Biochemist: How does a binder cover exposed leucines and aromatic rings on a helical surface without stranding the charged groups among them? That is the problem posed by our target, from a nematode protein with a sorting nexin/Vps5-like C-terminal domain.

The target sequence is MQDLLYRRLRCLANYEAANKNLERARGRNKDIQKAETEQQEACKKFEDISALAKTELKDLKKRRVLAFKKNLADLADLEIKHAKV

The starting nanobody is QVQLVESGGGLVQPGGSLRLSCAASGFTLSGYTMSWVRQAPGEGFEWVSSIFSSGGTMDGDSAKGRFTTSRDDAKNTLYLQMSNLQPEDTGVYYCATITKNSYGRDELSWGQGTQVTVSS

Structure prediction before any mutation:
Amino acid sequence: MQDLLYRRLRCLANYEAANKNLERARGRNKDIQKAETEQQEACKKFEDISALAKTELKDLKKRRVLAFKKNLADLADLEIKHAKV
Amino acid sequence: QVQLVESGGGLVQPGGSLRLSCAASGFTLSGYTMSWVRQAPGEGFEWVSSIFSSGGTMDGDSAKGRFTTSRDDAKNTLYLQMSNLQPEDTGVYYCATITKNSYGRDELSWGQGTQVTVSS
């Protein structure tokens, strides 16, 4: 979980670096297409890791709800068994 | 030494507003992409928003339409203006950035966080 946060924020920093490199490439009128490709790749990497992080957060939330419901059901079953003693 | 200190959290009612601040020291905020993240009780970290050194922003789904991120590089401070707060916004809010450590490698820097509680 914390590792995905680090990767996501690092992708944002890399995206800004790619934007600055593209600006420099345009200023010297050299390597513009390469810098544009690298900027698009950095943007896509951020989008991909962001989608993964969103999915992982939703899955974690679902697992905690399912575990909570199971714990309540198990407790209720134990109470029924004690009452039948 | 890189240090980020969040402040401005508190208890608010649903629909309320808060403005968070993040004071940076040990580095100059200018030139860095700065981010807000949050963690609700018992949940993982959620990316809230980021602001580039140019001033352009990227917002997470939870922030769109309600939260505004800004920076004041002269004061070395990052801000998050939150409006129309709801109970699901409750959590600890952190500012974060990527800096270089002494070995020249990327390192996540973040503060201790500030608590935001939205409850009636």

Structural biologist: Every structure and binding effect here comes from computation, not laboratory measurement. Nanobody numbering is sequential, and CDR1 to CDR3 are its binding loops. Each step edits the template, our best binder so far. The starting one has no reliable pose on the target.

Biochemist: Tell me whether arginine in place of Lys100 affects binding.

Structural biologist: It isn't predicted to. This CDR3 edit keeps the positive charge, and the binder still finds no convincing position.

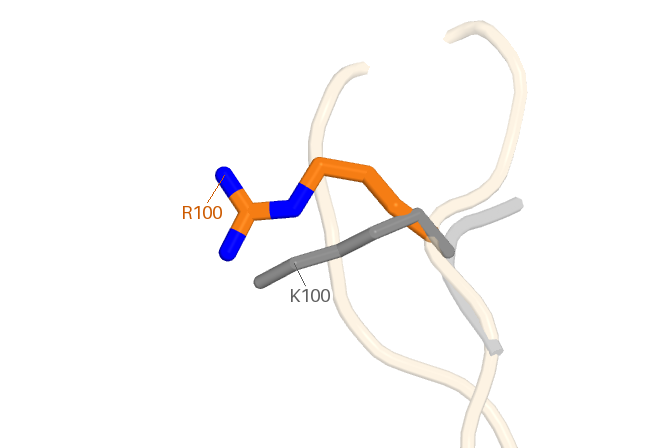
Arginine in place of Lys100, with old side chains gray, new ones orange and target residues blue throughout the close-ups, though none is near enough to draw here. In every panel, a dashed line is a polar contact in that particular model; the text goes by what most predictions agree on, which may be fewer bonds.

Biochemist: Does glutamine in place of Phe52 improve or worsen binding?

Structural biologist: Neither, in the prediction. Trading this CDR2 ring for a polar amide leaves the pose unresolved.

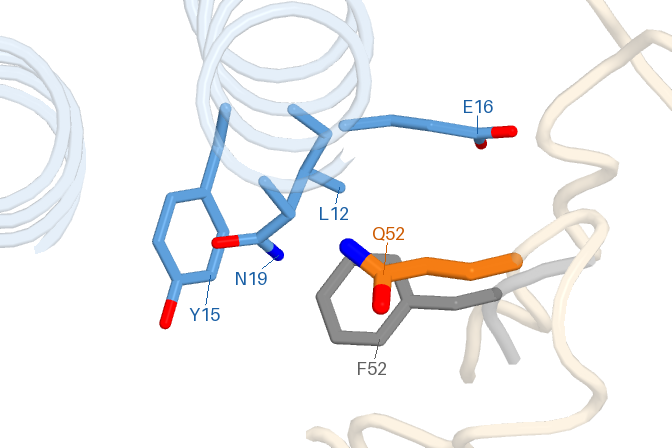
Glutamine in place of Phe52, with target Leu12, Tyr15, Glu16 and Asn19.

Biochemist: Do proline in place of Thr33 and methionine in place of Ser50 strengthen binding?

Structural biologist: No, predicted binding gets weaker. CDR1 and CDR2 each lose a hydroxyl, but without a dependable pose, contacts can't explain it.

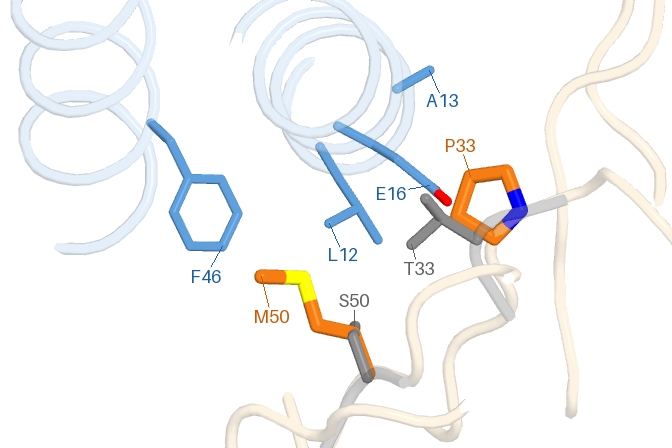
Proline at 33 and methionine at 50, with target Leu12, Ala13, Glu16 and Phe46.

Biochemist: What about methionine in place of Ser50, tyrosine in place of Phe52 and arginine in place of Ser53?

Structural biologist: They tend to spoil predicted binding. All three enlarge CDR2 side chains, and placement remains uncertain. The starting template stays.

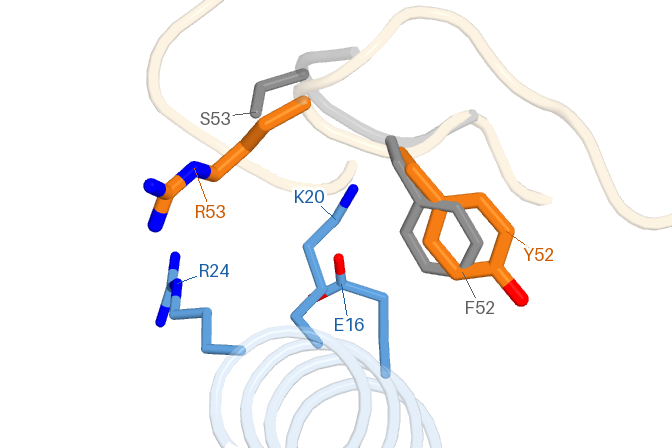
Tyrosine at 52 and arginine at 53, the old binder laid onto the new pose, with target Glu16, Lys20 and Arg24.

Biochemist: What's the verdict on threonine in place of Gly31, alanine in place of Thr33 and asparagine in place of Ser54?

Structural biologist: Favorable: stronger predicted binding, and a new template. A credible pose emerges. In CDR1, Thr31 makes a backbone hydrogen bond with target Lys20, and Ala33 nestles against target Leu12 and Glu16. Asn54 in CDR2 has no consistent partner. This step alone can't apportion the credit.

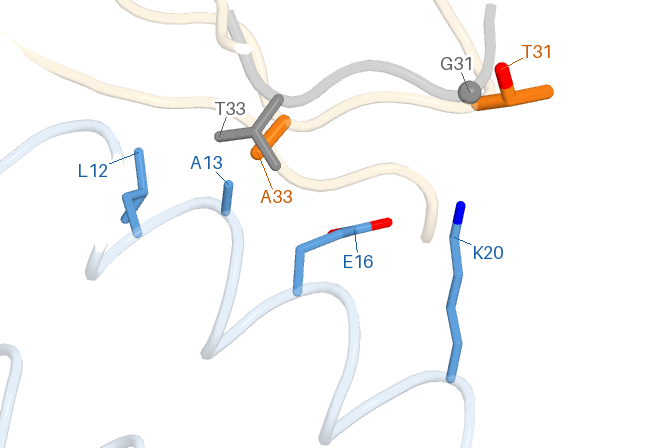
Alanine at 33 and threonine at 31, with target Leu12, Ala13, Glu16 and Lys20.

Biochemist: Threonine in place of Ser35: keep or toss?

Structural biologist: Keep; modelled binding improves, so it joins the template. Serine at this CDR1 position only grazes target Leu9 and Leu12, whereas threonine rests firmly on Leu9. Its extra methyl probably fills a hydrophobic gap, outweighing a lost salt bridge from binder Glu43 to target Arg64.

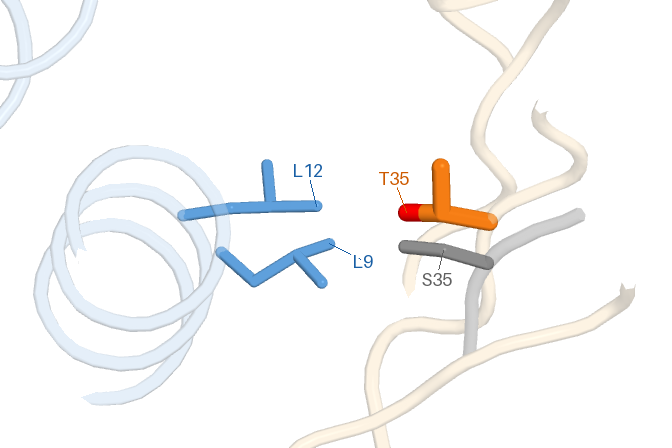
Threonine in place of Ser35, with target Leu9 and Leu12.

Biochemist: Tell me whether isoleucine in place of Ser53 affects binding.

Structural biologist: It seems to: predicted binding weakens sharply. Ser53 hydrogen-bonds to target Glu16 through both backbone and side chain; with isoleucine, the binder loses its reliable pose. A bulky, greasy branch plausibly suits that carboxylate poorly.

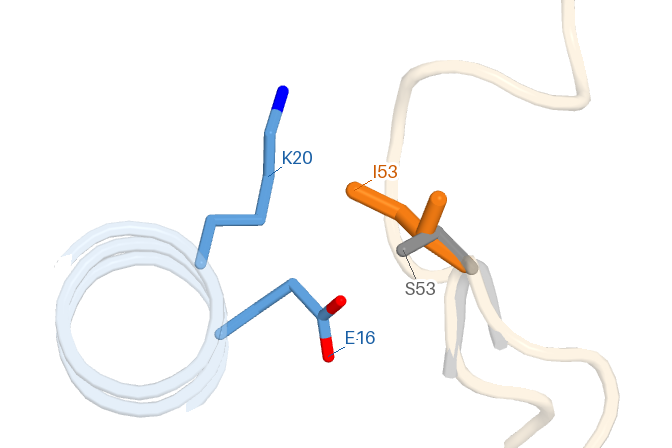
Isoleucine in place of Ser53, with target Glu16 and Lys20.

Biochemist: Is isoleucine in place of Phe52 better or worse?

Structural biologist: Neither; the prediction looks neutral, so the template stands. The ring lies against target Leu12, Tyr15 and Glu16, which isoleucine merely brushes. New packing elsewhere, including binder Trp47 on target Leu5, may compensate.

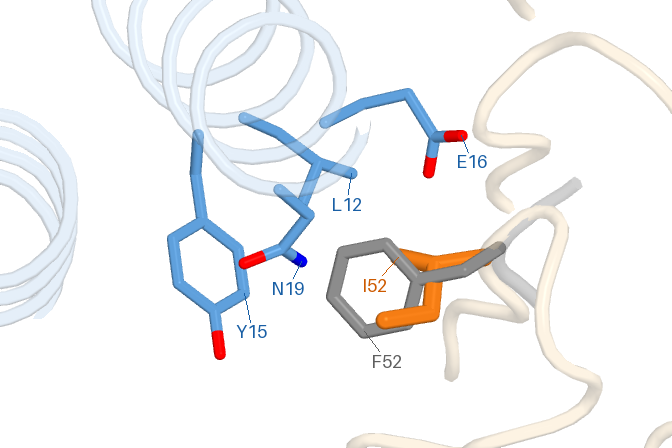
Isoleucine in place of Phe52, with target Leu12, Tyr15, Glu16 and Asn19.

Biochemist: Do leucine in place of Phe52 and proline in place of Ala96 strengthen binding?

Structural biologist: Yes, predicted binding strengthens, and both enter the template. Leu52 touches the target more lightly than the ring does, while Pro96 in CDR3 turns a glancing contact with target Leu9 into real packing. Binder Glu43 also gains salt bridges to target Lys61 and Arg64. Covering Leu9 may be what helps, but neither edit is isolated.

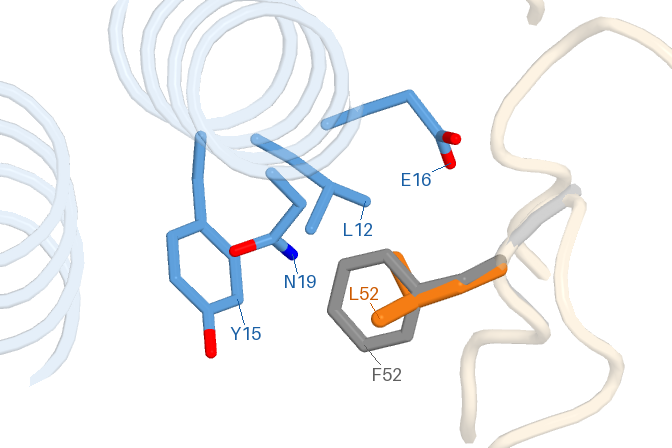
Leucine in place of Phe52, with target Leu12, Tyr15, Glu16 and Asn19.

Biochemist: Does methionine in place of Gly56 tend to improve or spoil binding?

Structural biologist: Neither, as modelled, so glycine stays. It has no lasting target contact from this CDR2 position, and methionine only skims target Tyr15, probably burying little surface.

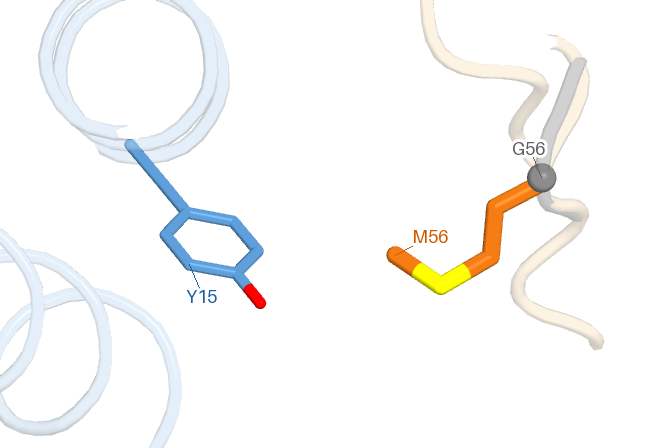
Methionine in place of Gly56, with target Tyr15.

Biochemist: Your verdict on histidine in place of Ala33 with tyrosine in place of Pro96?

Structural biologist: Unfavorable: much weaker predicted binding. Ala33 fits against target Leu12 and Glu16, and Pro96 against target Leu9. With two aromatic rings there, no trustworthy pose remains. Crowding is likely, from either or both.

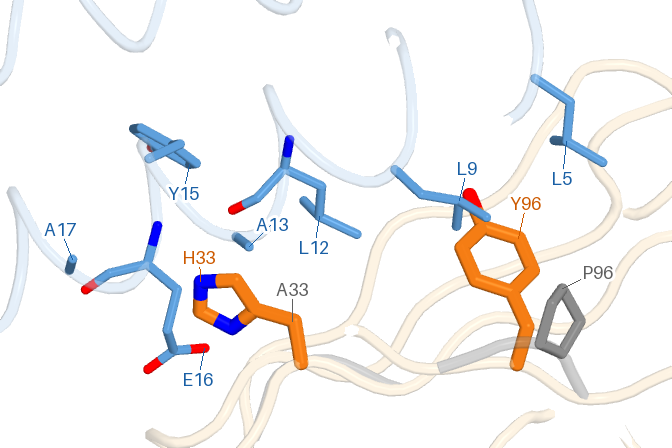
Histidine at 33 and tyrosine at 96, laid onto the earlier pose, with target residues including Leu9, Leu12 and Glu16.

Biochemist: Threonine in place of Ala33: keep or toss?

Structural biologist: Toss; predicted binding worsens greatly. Threonine still meets target Leu12 and even adds hydrogen bonds to target Glu16. But binder Ile98 loses its packing on target Ala13, and the Glu43 bridge to target Arg64 goes. I infer that even a modestly larger side chain here disturbs how the binder sits.

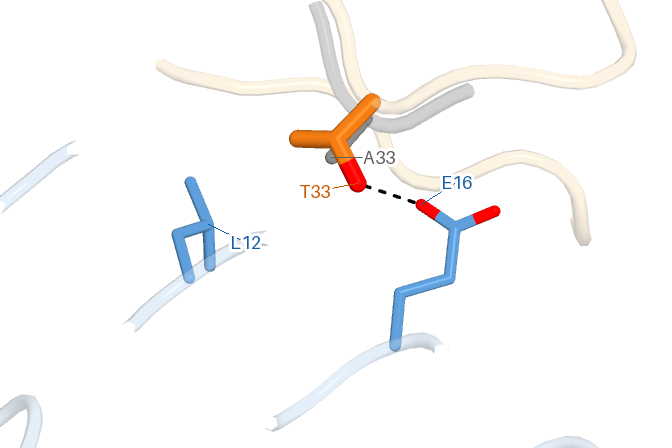
Threonine in place of Ala33, with target Leu12 and Glu16.

Biochemist: Tell me whether phenylalanine in place of Leu52 with glycine in place of Ser53 affects binding.

Structural biologist: Not appreciably in the prediction, so neither is adopted. The ring regains its packing on target Leu12, Tyr15 and Glu16, while glycine keeps only the backbone hydrogen bond to Glu16. The effects may cancel, or both be small.

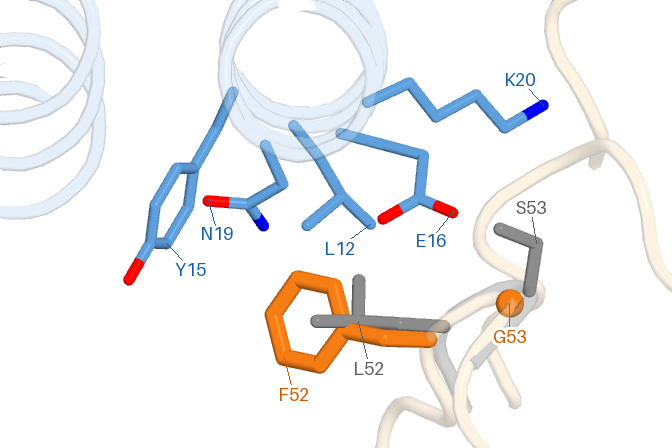
Phenylalanine at 52 and glycine at 53, with target Leu12, Tyr15, Glu16, Asn19 and Lys20.

Biochemist: Do alanine in place of Thr31, aspartate in place of Pro96 and valine in place of Ile98 improve or worsen binding?

Structural biologist: They are predicted to worsen it greatly. Ala31 preserves the backbone bond to target Lys20. Asp96, however, puts a charge against target Leu9, and the shorter Val98 in CDR3 no longer reaches target Tyr6. I suspect the cost of burying that charge, though the edits aren't separated.

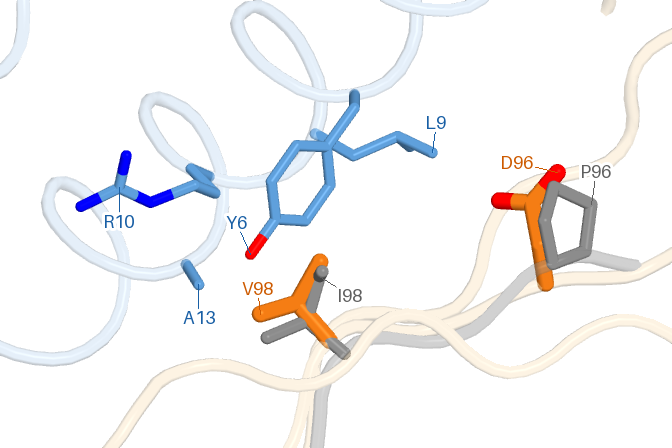
Valine at 98 and aspartate at 96, with target Tyr6, Leu9, Arg10 and Ala13.

Biochemist: Does proline in place of Met58 strengthen binding?

Structural biologist: Yes, in the prediction, and this becomes the template. Methionine in CDR2 contacts target Leu12 and Phe46; proline lies against target Tyr15 and Phe46. Binder Leu52 now settles onto target Tyr15 and Glu16, and binder Asp59 gains a salt bridge to target Arg8. Proline pairs well with aromatic rings, and its rigidity may position its neighbors.

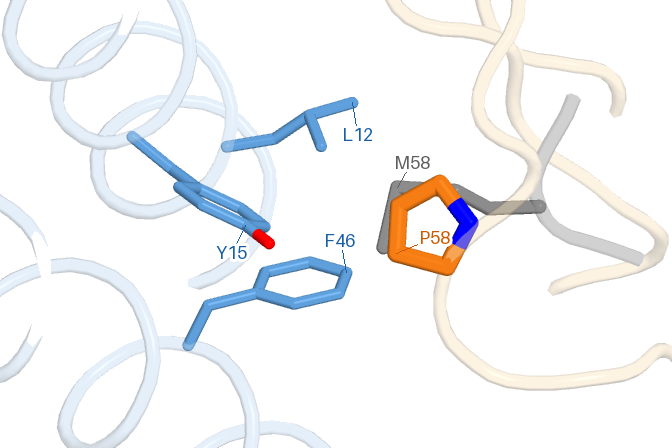
Proline in place of Met58, with target Leu12, Tyr15 and Phe46.

Biochemist: What about phenylalanine in place of Tyr32, phenylalanine in place of Leu52 and histidine in place of Asp59?

Structural biologist: They tend to spoil modelled binding. Contacts at 32, in CDR1, and at 52 hardly change. Asp59 in CDR2, though, forms salt bridges with target Arg8 and Lys54 and a hydrogen bond with target Ser50, while histidine just leans on target Glu47. Losing the negative charge is the likeliest cause.

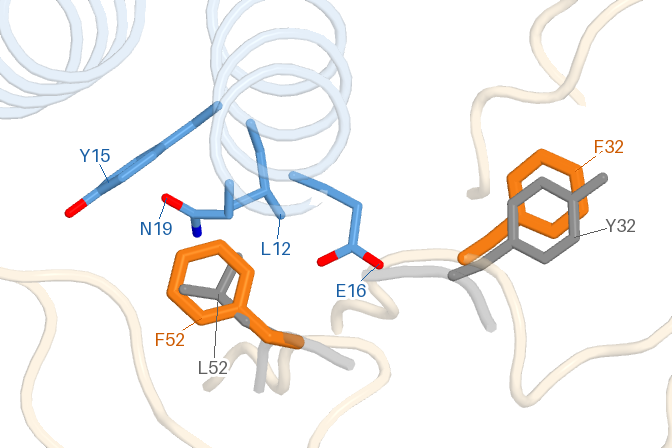
Phenylalanine at both 52 and 32, with target Leu12, Tyr15, Glu16 and Asn19.

Biochemist: What's the verdict on tyrosine in place of Leu52 with isoleucine in place of Pro96?

Structural biologist: Unfavorable: far weaker predicted binding. Ile96 still covers target Leu9, but Tyr52 trades target Glu16 for Leu12. Binder Pro58 leaves target Tyr15, and binder Asp59 loses target Arg8. Either larger side chain could be displacing CDR2.

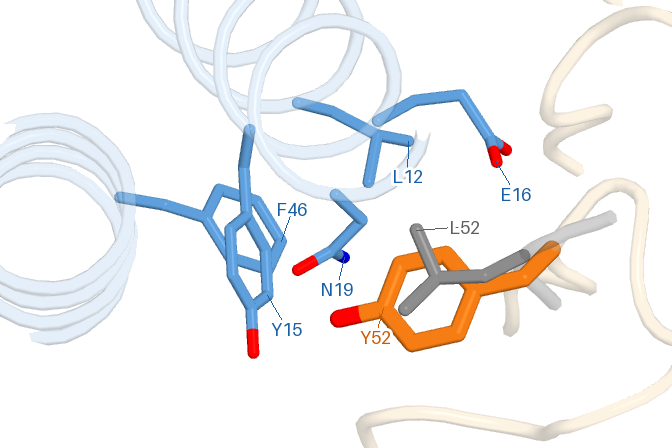
Tyrosine in place of Leu52, with target Leu12, Tyr15, Glu16, Asn19 and Phe46.

Biochemist: Serine in place of Thr35 with isoleucine in place of Leu108: keep or toss?

Structural biologist: Toss; predicted binding worsens. Ile108 in CDR3 retains the contacts with target Tyr6 and Leu9, but serine loosens the fit on Leu9, consistent with the methyl's earlier benefit. Binder Asp59 also loses target Ser50 and Lys54.

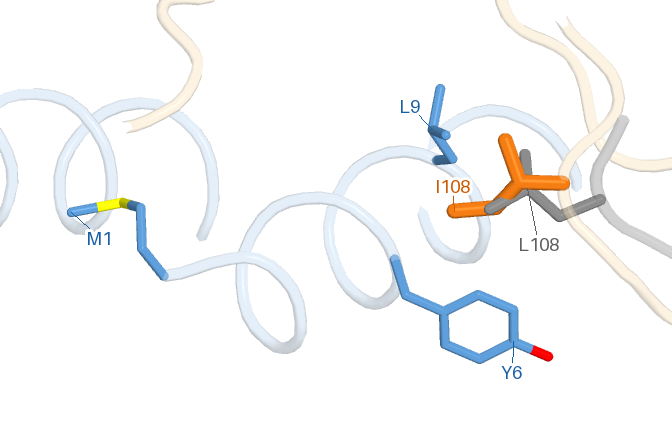
Isoleucine in place of Leu108, with target Met1, Tyr6 and Leu9.

Biochemist: Tell me whether alanine in place of Pro58 affects binding.

Structural biologist: It seems to: predicted binding weakens. Alanine gives up proline's contacts with target Tyr15 and Phe46, and binder Asp59 loses target Arg8 and Phe46. Proline probably supplies both packing and loop shape.

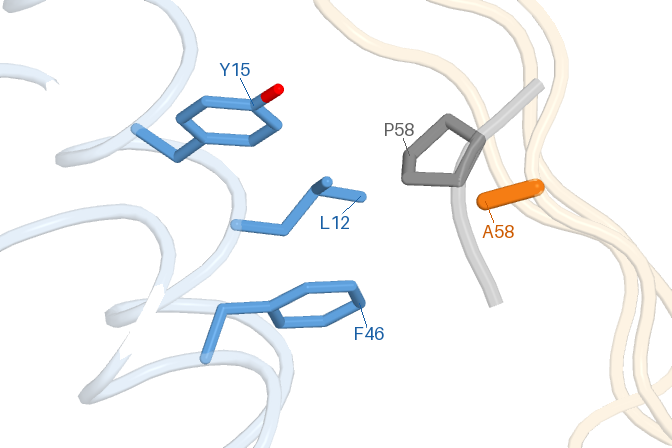
Alanine in place of Pro58, with target Leu12, Tyr15 and Phe46.

Biochemist: Which design is best overall?

Structural biologist: The template carrying Thr31, Ala33, Thr35, Leu52, Asn54, Pro58 and Pro96. It is predicted to bind far better than the start, with moderate confidence in its interface.

Its sequence is QVQLVESGGGLVQPGGSLRLSCAASGFTLSTYAMTWVRQAPGEGFEWVSSILSNGGTPDGDSAKGRFTTSRDDAKNTLYLQMSNLQPEDTGVYYCPTITKNSYGRDELSWGQGTQVTVSS

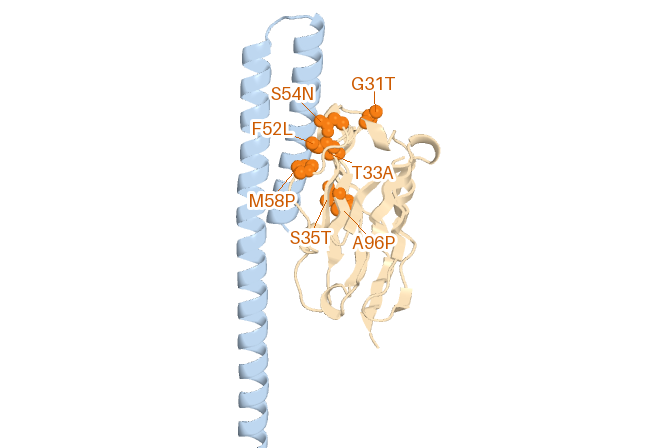
The final complex, target pale blue and binder pale orange, with side chains that differ from the start as orange spheres.

Biochemist: So what does this target want from a binder?

Structural biologist: The predictions favor close, mostly nonpolar cover for target Leu5, Leu9 and Leu12. Binder Thr35, Pro96, Ile98 and Leu108 surround Leu9, while framework Trp47 spans all three. Around target Glu16, they favor small residues: alanine at binder position 33 and a hydrogen-bonding serine at 53. Proline at 58 suits target Tyr15 and Phe46, and 52 tolerates several hydrophobic side chains.

Acidic binder residues meet the target's positive charges: Asp59 pairs with Arg8 and Lys54, Glu46 with Lys61, and Asp106 with Arg10. The predictions disfavor extra bulk at 33 or 53 and, less certainly because those edits come in groups, a large or charged side chain at 96 or the loss of the acid at 59.